The target is a TfoX N-terminal domain-containing protein from Pseudomonadota.

Target sequence: MTAGDSFAEFLCEQLAPLGRITLRRMFGKAGVFCDGLMLGMLADETLYFRVDEQNREAFAEAAAFPPLNYAKGDQLIDLAFWRAPDRLFDEPDELLAWARLALAAARRVAAKRKRSASTRRAGDD

Starting nanobody, numbered sequentially along the chain: EVQLVESGGGLVQPGGSLTLSCAASGFSVSDNDMAWYRQAPGKKRELVAGILRDGTLLYMDSVKGRFTISRDNAKNSVYLQMNSLRAEDTAVYYCATEQSSPNDYTTPGIYLWGQGTLVTVSS

Modelled complex:
């Protein structure tokens, strides 16, 4: 892989078993979406997976790296994107396993947004 | 007419706090990815914080834990709460949104910018 486009194409091919993979530009980065749910972000050639309380233990190896974001809330859910170790790009089955866990977290985020929107005072954004 | 209007900038001492506001008109902040950028004299404009339409929050490393971006859909506004301010935070702060197409992530998006609000952190 020589350019960001080649790396992005590789990721889309590797993650295709999850569903319809798309990328969207977001403030100089690319959001990685499966069926409209954002499971990760691509910054240059660094992939970050969405992490929540339920999948954090599976992502313990990623905790050795700085996360892409840190949501510290006055009541917001801590939505973090943790760096995928470079070794995963040589481990297709494991890369896909991590991505499935990130997609599950993305589904939980979407579900929480729906409940918070219906309750009004929950303060989701 | 779409527009973004920033307010809340000013002079503050190091360690102080300031809240920036961005009122949007002509579109809904809940349907768009929103961000704060800043530009210090002689430097390039840089992303400070973002709130994506799905609620995902993004922060540059130097402001994590000190700044909080938030959104109020009823007021169609985005906020940046800045705490523990440092001299290095002195800049003009801009509210922005970026429009981009799915699967066209290599093409720069179309940005809408506000006129900016000056934050000066000095003793």
């Amino acid at each position: 892989m020589t350019a960001g486009d080649s790396f992005a194409e590789f990721l889309c091919e590797q993650l295709a078993p999850l569903g319809r993979i798309t990328l969207r530009r977001m403030f100089g980065k690319a959001g990685v979406f499966c069926d409209g749910l954002m499971l990760g972000m691509l910054a240059d050639e660094t992939l970050y997976f969405r992490v929540d309380e339920q999948n954090r233990e599976a992502f313990a190896e990623a905790a050795a790296f700085p996360p892409l974001n840190y949501a510290k809330g006055d009541q917001l859910i801590d939505l973090a994107f943790w760096r995928a170790p470079d070794r995963l790009f040589d481990e297709p089955d494991e890369l896909l396993a991590w991505a499935r866990l990130a997609l599950a977290a993305a589904r939980r985020v979407a579900a929480k947004r729906k409940r918070s929107a219906s309750t009004r005072r929950a303060g989701d954004d | 007419e779409v527009q973004l209007v920033e307010s809340g900038g000013g002079l503050v001492q190091p360690g102080g706090s300031l809240t920036l506001s961005c009122a949007a008109s002509g579109f809904s902040v809940s349907d768009n990815d929103m961000a704060w950028y800043r530009q210090a004299p002689g430097k390039k404009r840089e992303l400070v914080a973002g709130i994506l339409r799905d609620g995902t929050l993004l922060y540059m490393d130097s402001v994590k834990g000190r700044f909080t971006i938030s959104r109020d859909n009823a007021k169609n506004s985005v906020y940046l709460q800045m705490n523990s301010l440092r001299a290095e935070d002195t800049a003009v702060y801009y509210c922005a949104t970026e429009q981009s197409s799915p699967n066209d992530y290599t093409t720069p998006g179309i940005y809408l910018w506000g006129q900016g609000t000056l934050v000066t952190v000095s003793s």

All structures and outcomes here come from comparing computed predictions, and none was measured.

What does S28T/S30R, in the binder's CDR1, do to the starting design?

Result: The mutant ranks lower, so the starting design remains the baseline. Neither serine has a steady contact, nor does Thr28. Arg30 lies against target Arg113 and forms a backbone hydrogen bond with it, but the closeness of two positive charges may offset that gain.

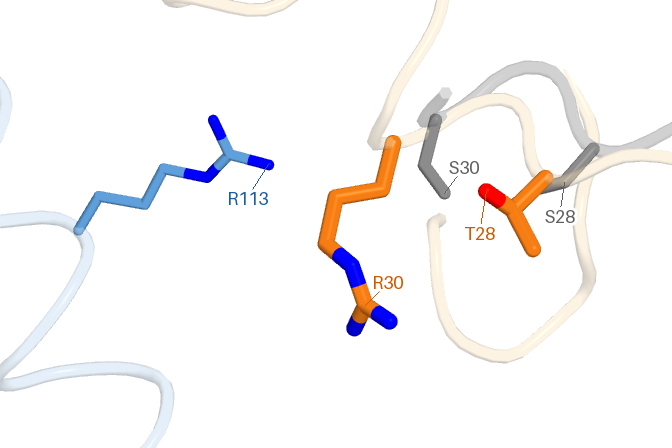
S30R and S28T with target Arg113, showing old side chains in gray, new ones in orange and target residues in blue. In every panel, a dashed line is a polar contact in that particular model; only those that persist from model to model count as bonds in the text.

What if the same arginine comes with a CDR3 replacement, as S30R/S101Y?

Result: The modelled interaction gets weaker. Arg30 again meets target Arg113 with a backbone hydrogen bond and a like charge. Ser101 grazes target Leu23 and Arg24, whereas the larger tyrosine finds no steady partner. Either replacement could be responsible.

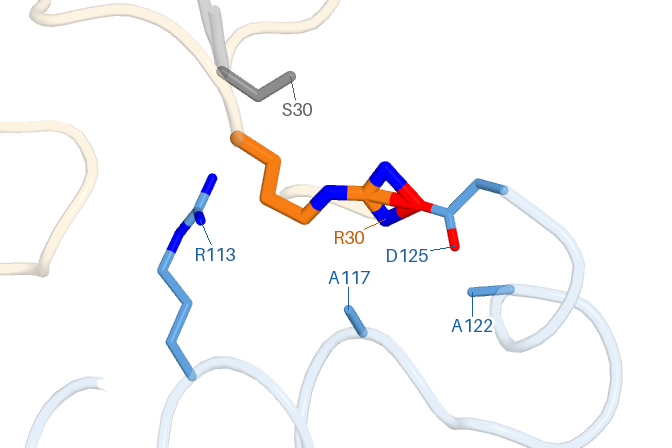
S30R with target Arg113, Ala117, Ala122 and Asp125.

How does A35V/L52F, which enlarges two hydrophobic side chains, fare?

Result: It is computed to be strongly unfavorable. In the baseline, binder Ala35 and Leu52 both rest against target Phe27, and Leu52 also meets target Met26 and Met38. The mutant cannot be placed reliably on the target, so its contacts are unknown, but the space around Phe27 may be too tight for the added bulk.

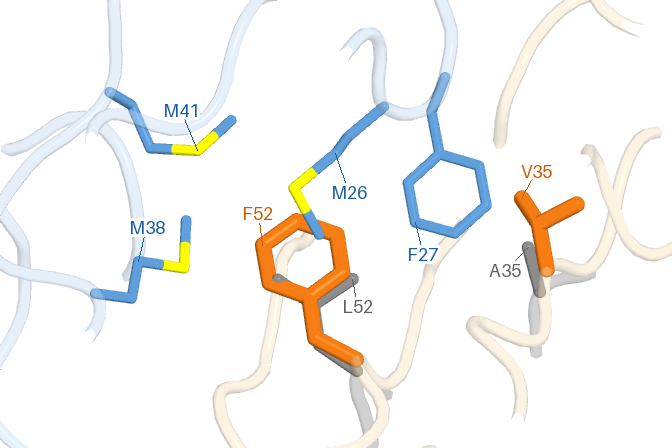
L52F and A35V with target Met26, Phe27, Met38 and Met41.

What happens when T56Q/S100E/T106R puts in longer polar side chains?

Result: This mutant ranks far lower, with no dependable binding geometry. Binder Thr56 normally touches target Met38 and Phe81 and hydrogen-bonds to Arg50. In CDR3, Ser100 bonds to the backbone of target Arg25, while Thr106 only brushes the target. Longer side chains may not fit where the hydroxyls make these bonds.

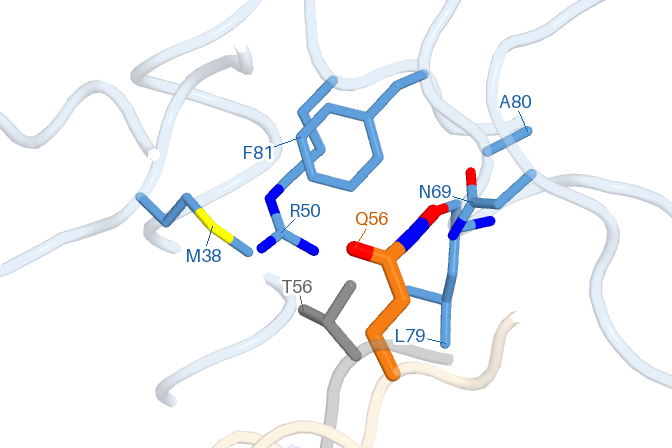
T56Q with target Met38, Arg50, Asn69 and Phe81.

How does CDR3 respond to E98G/N103S/I110K?

Result: The modelled interaction gets much weaker, and the binder's position becomes uncertain. Baseline Glu98 forms a salt bridge with target Arg25 and a hydrogen bond to the Phe27 backbone, and glycine has no side chain to do either. That is a plausible cause, though binder Asn103 also bonds to the backbone of target Leu23. Ile110 has no steady contact to lose.

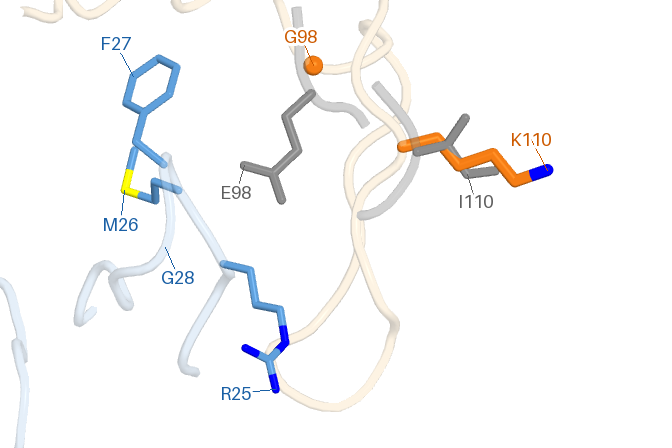
E98G and I110K with target Arg25, Met26, Phe27 and Gly28.

What is the effect of M34V/I51H, in CDR1 and CDR2?

Result: The pair ranks far lower and yields no trustworthy complex. Contacts do not explain this, since binder Met34 only skims target Phe27 and Ile51 has no steady partner. These positions usually face a nanobody's core, so the replacements may disturb the support beneath the loops.

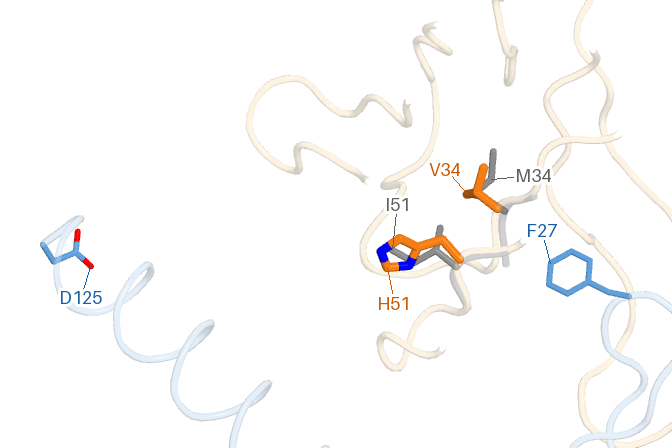
M34V and I51H with target Phe27 and Asp125.

What about D33V/L58M/G109E, which removes one acid and adds another?

Result: It is computed to be highly unfavorable, and the new contacts cannot be read with confidence. Binder Asp33 pairs with target Arg24 and lies against Phe27, and valine cannot keep that salt bridge. Changing Leu58, which touches target Met41, or Gly109, which grazes target Arg25, may add to the cost.

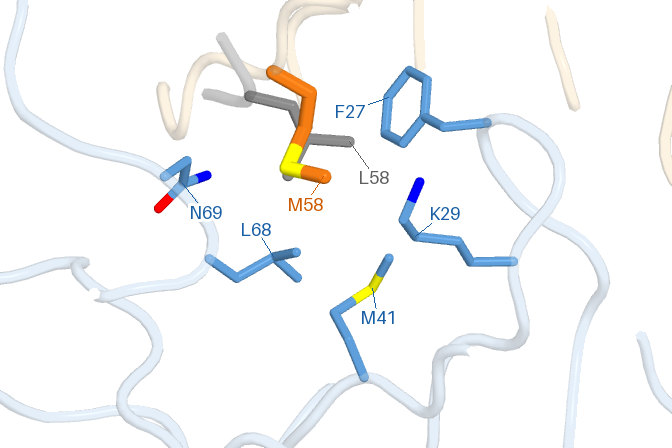
L58M with target Phe27, Lys29, Met41, Leu68 and Asn69.

Where does I51Y/E98Q/Y105N rank?

Result: Far lower, with no settled placement on the target. Binder Tyr105 spreads across target Ala8, Leu23, Arg24, Arg25 and Ala30, a surface that asparagine is probably too small to cover. Gln98 also lacks the charge for a salt bridge to target Arg25, and Tyr51 may crowd the binder's core. These effects cannot be separated.

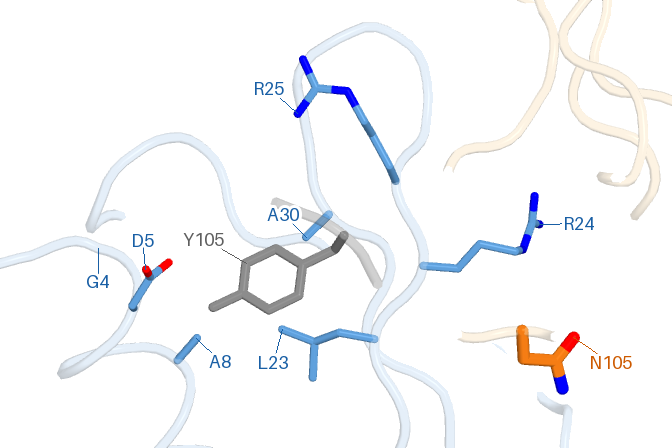
Y105N, overlaid on the baseline pose, with target Ala8, Leu23, Arg24, Arg25 and Ala30.

What comes of T56F/L58I/N103W, which introduces two aromatic side chains?

Result: The modelled interaction gets far weaker, leaving the arrangement of the complex in doubt. Large rings replace binder Thr56, which bonds to target Arg50, and Asn103, which sits by target Thr22 and Leu23. They may be too bulky there, and Ile58 also reshapes the side chain that meets target Met41.

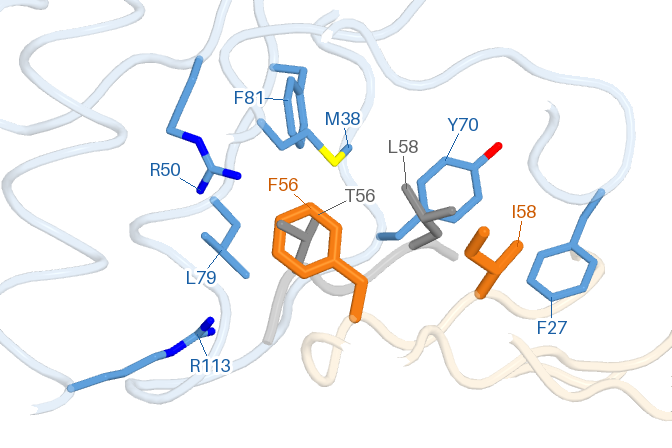
T56F and L58I with target Phe27, Met38, Arg50 and Phe81.

How do two neighboring acids, S101D/P102E, affect CDR3?

Result: The mutant ranks lower. Binder Pro102 hardly reaches target Leu23, whereas Glu102 lies against target Arg24. Asp101 finds no steady partner, however, and the loop loses the contact of Asn103 with target Thr22 and the backbone hydrogen bond of Tyr105 with target Arg25. Those losses may outweigh the new contact.

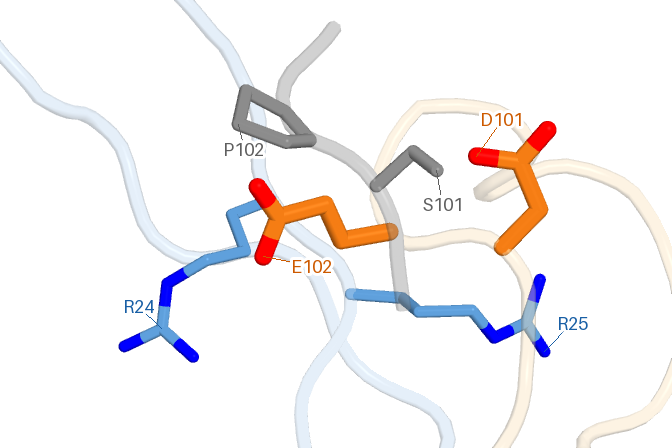
P102E and S101D with target Arg24 and Arg25, the baseline binder overlaid on the mutant's pose.

What does T56I/S100Y do at two hydrogen-bonding positions?

Result: It is computed to be unfavorable. Ile56 keeps target Phe81 and reaches Asn69 and Leu79, but gives up Met38 and the bond to Arg50. Tyr100 loses the serine's bond to the target Arg25 backbone, and binder Leu52 and Tyr105 each shed some packing. The extra bulk seems a poor exchange for these contacts.

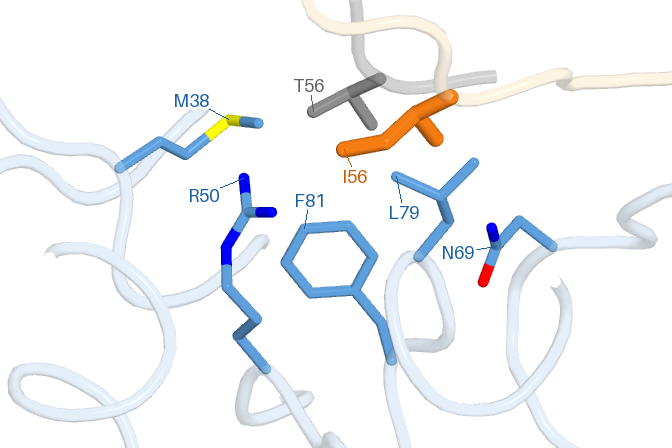
T56I with target Met38, Arg50, Asn69, Leu79 and Phe81.

What if S30R/R53Y/I110K redistributes the binder's positive charges?

Result: The modelled interaction gets much stronger, and this mutant becomes the baseline. Binder Arg53 sits close to the like charge of target Arg24. Tyrosine removes that charge and lays its ring against target Arg24, Met26 and Phe33, while keeping the backbone hydrogen bond to Arg113. Arg30 adds its own backbone bond with target Arg113, and Lys110 makes no steady contact.

Elsewhere, binder Leu52 shifts from target Met38 to Met41, Leu58 leaves Met41, and Asn103 leaves target Thr22. R53Y is the likeliest source of the gain, since both companions also occur in lower-ranking mutants, but it is not tested alone.

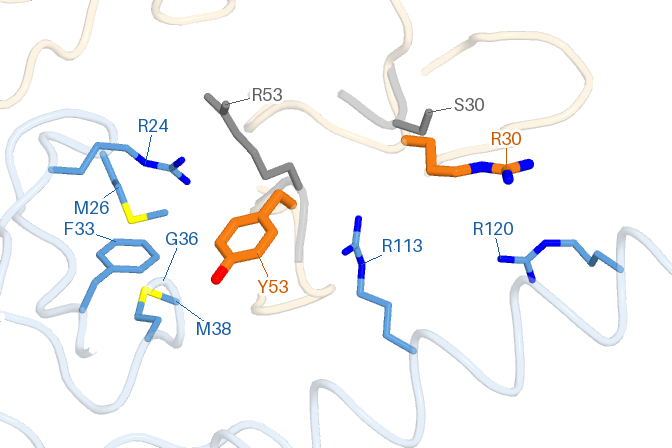
R53Y and S30R with target Arg24, Met26, Phe33 and Arg113.

On this baseline, how does Y53I/L58W compare?

Result: It ranks far lower. Ile53 keeps the backbone bond to target Arg113 but loses the ring's contacts with Arg24, Met26 and Phe33. Trp58 presses against target Lys29, Leu68 and Asn69, which leucine only brushes, while binder Arg71 comes near the like charge of target Arg113. The pattern suggests that position 53 benefits from aromatic packing as well as from losing its charge.

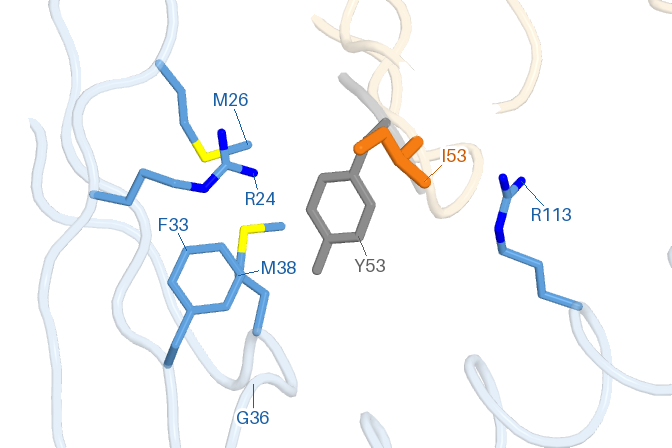
Y53I with target Arg24, Met26, Phe33 and Arg113.

What follows when D33Y/Y53E/E98Y exchanges acids and tyrosines?

Result: The exchange is computed to be very unfavorable, and no reliable complex emerges. It removes the salt bridge from binder Asp33 to target Arg24, the Tyr53 ring, and the Glu98 side chain that bonds to the target Phe27 backbone. Acids and rings both suit this surface, but apparently only in particular places.

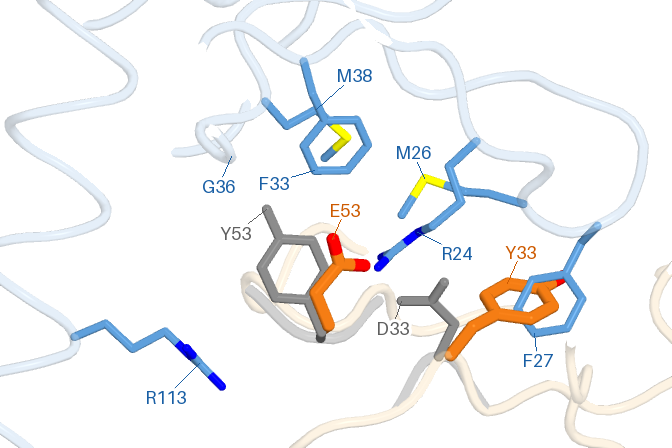
Y53E and D33Y, overlaid on the baseline pose, with target Arg24, Met26, Phe27 and Phe33.

How does replacing two threonines, in T56V/T107E, turn out?

Result: The modelled interaction gets weaker. Val56 keeps target Phe81 and adds Leu79. Glu107 loses the backbone hydrogen bond that Thr107 makes with target Arg25, although binder Ser100 regains its bond there. The cost could lie in that lost bond or in the missing hydroxyl at position 56.

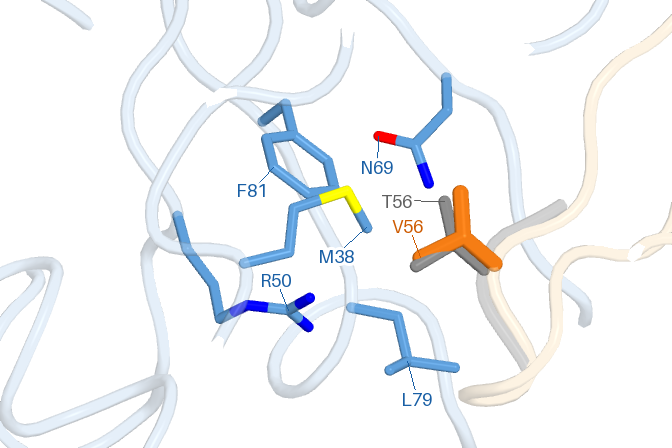
T56V with target Met38, Arg50, Asn69, Leu79 and Phe81.

What does trimming two CDR3 side chains with T107G/Y111I do?

Result: The mutant ranks about the same and is not carried forward. Gly107 preserves the backbone bond to target Arg25, which needs no side chain. Ile111 loses the tyrosine's contact with target Phe27, perhaps balanced by renewed contacts from binder Ser100 to target Arg25 and from binder Asn103 to target Thr22 and Leu23.

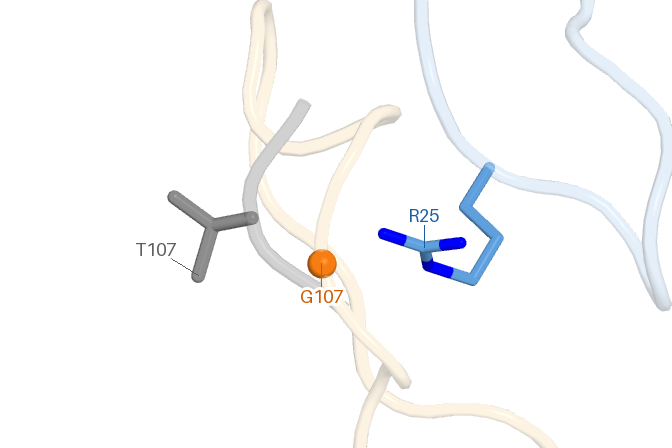
T107G with target Arg25.

How do two earlier replacements behave together, as S28T/P102E?

Result: The mutant ranks higher, and both replacements are kept. Thr28, like serine, has no steady target contact. Glu102 extends along target Thr22 and Arg24, where proline only grazes Leu23, and binder Ser100 gains packing and a hydrogen bond with target Arg25. Glutamate plausibly suits this positive patch, although no salt bridge is seen. Its lower rank alongside S101D suggests that the companion replacement or the baseline matters.

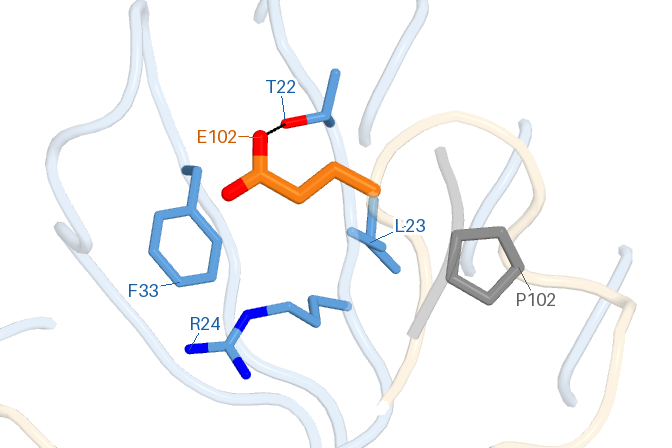
P102E with target Thr22, Leu23, Arg24 and Phe33, the baseline binder overlaid on the mutant's pose.

The best design carries S28T/S30R/R53Y/P102E/I110K. It ranks far higher than the start, and its interface is predicted with confidence.

Final sequence: EVQLVESGGGLVQPGGSLTLSCAASGFTVRDNDMAWYRQAPGKKRELVAGILYDGTLLYMDSVKGRFTISRDNAKNSVYLQMNSLRAEDTAVYYCATEQSSENDYTTPGKYLWGQGTLVTVSS

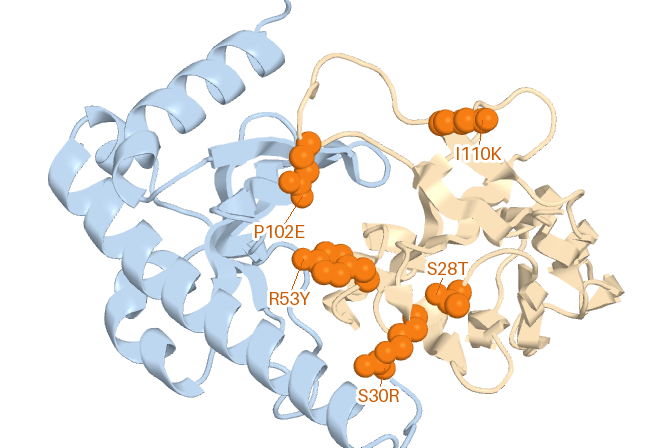
The whole final complex, with the target in pale blue, the binder in pale orange and side chains that differ from the start as orange spheres.

The predictions favor a binder that surrounds target Phe27 with Ala35, Tyr37, Leu47, Leu52 and Tyr111, and meets the target's arginines with acids. Binder Asp31, Asp33 and Asp54 form salt bridges with target Arg113, Arg24 and Arg50, respectively, while binder Glu98 and Glu102 lie along target Arg25 and Arg24. They also favor a neutral aromatic at binder position 53, against target Met26 and Phe33, and a tyrosine at 105, across target Ala8, Leu23 and Ala30. Small hydroxyl side chains appear best at binder positions 56 and 100.

Because every mutant combines replacements, the cautions are inferences. The predictions discourage adding bulk at binder positions 35 and 52, removing the acids at 33 and 98, putting a charge at 53, disturbing the probable core residues Met34 and Ile51, and breaking CDR3's backbone hydrogen bonds with target Arg25.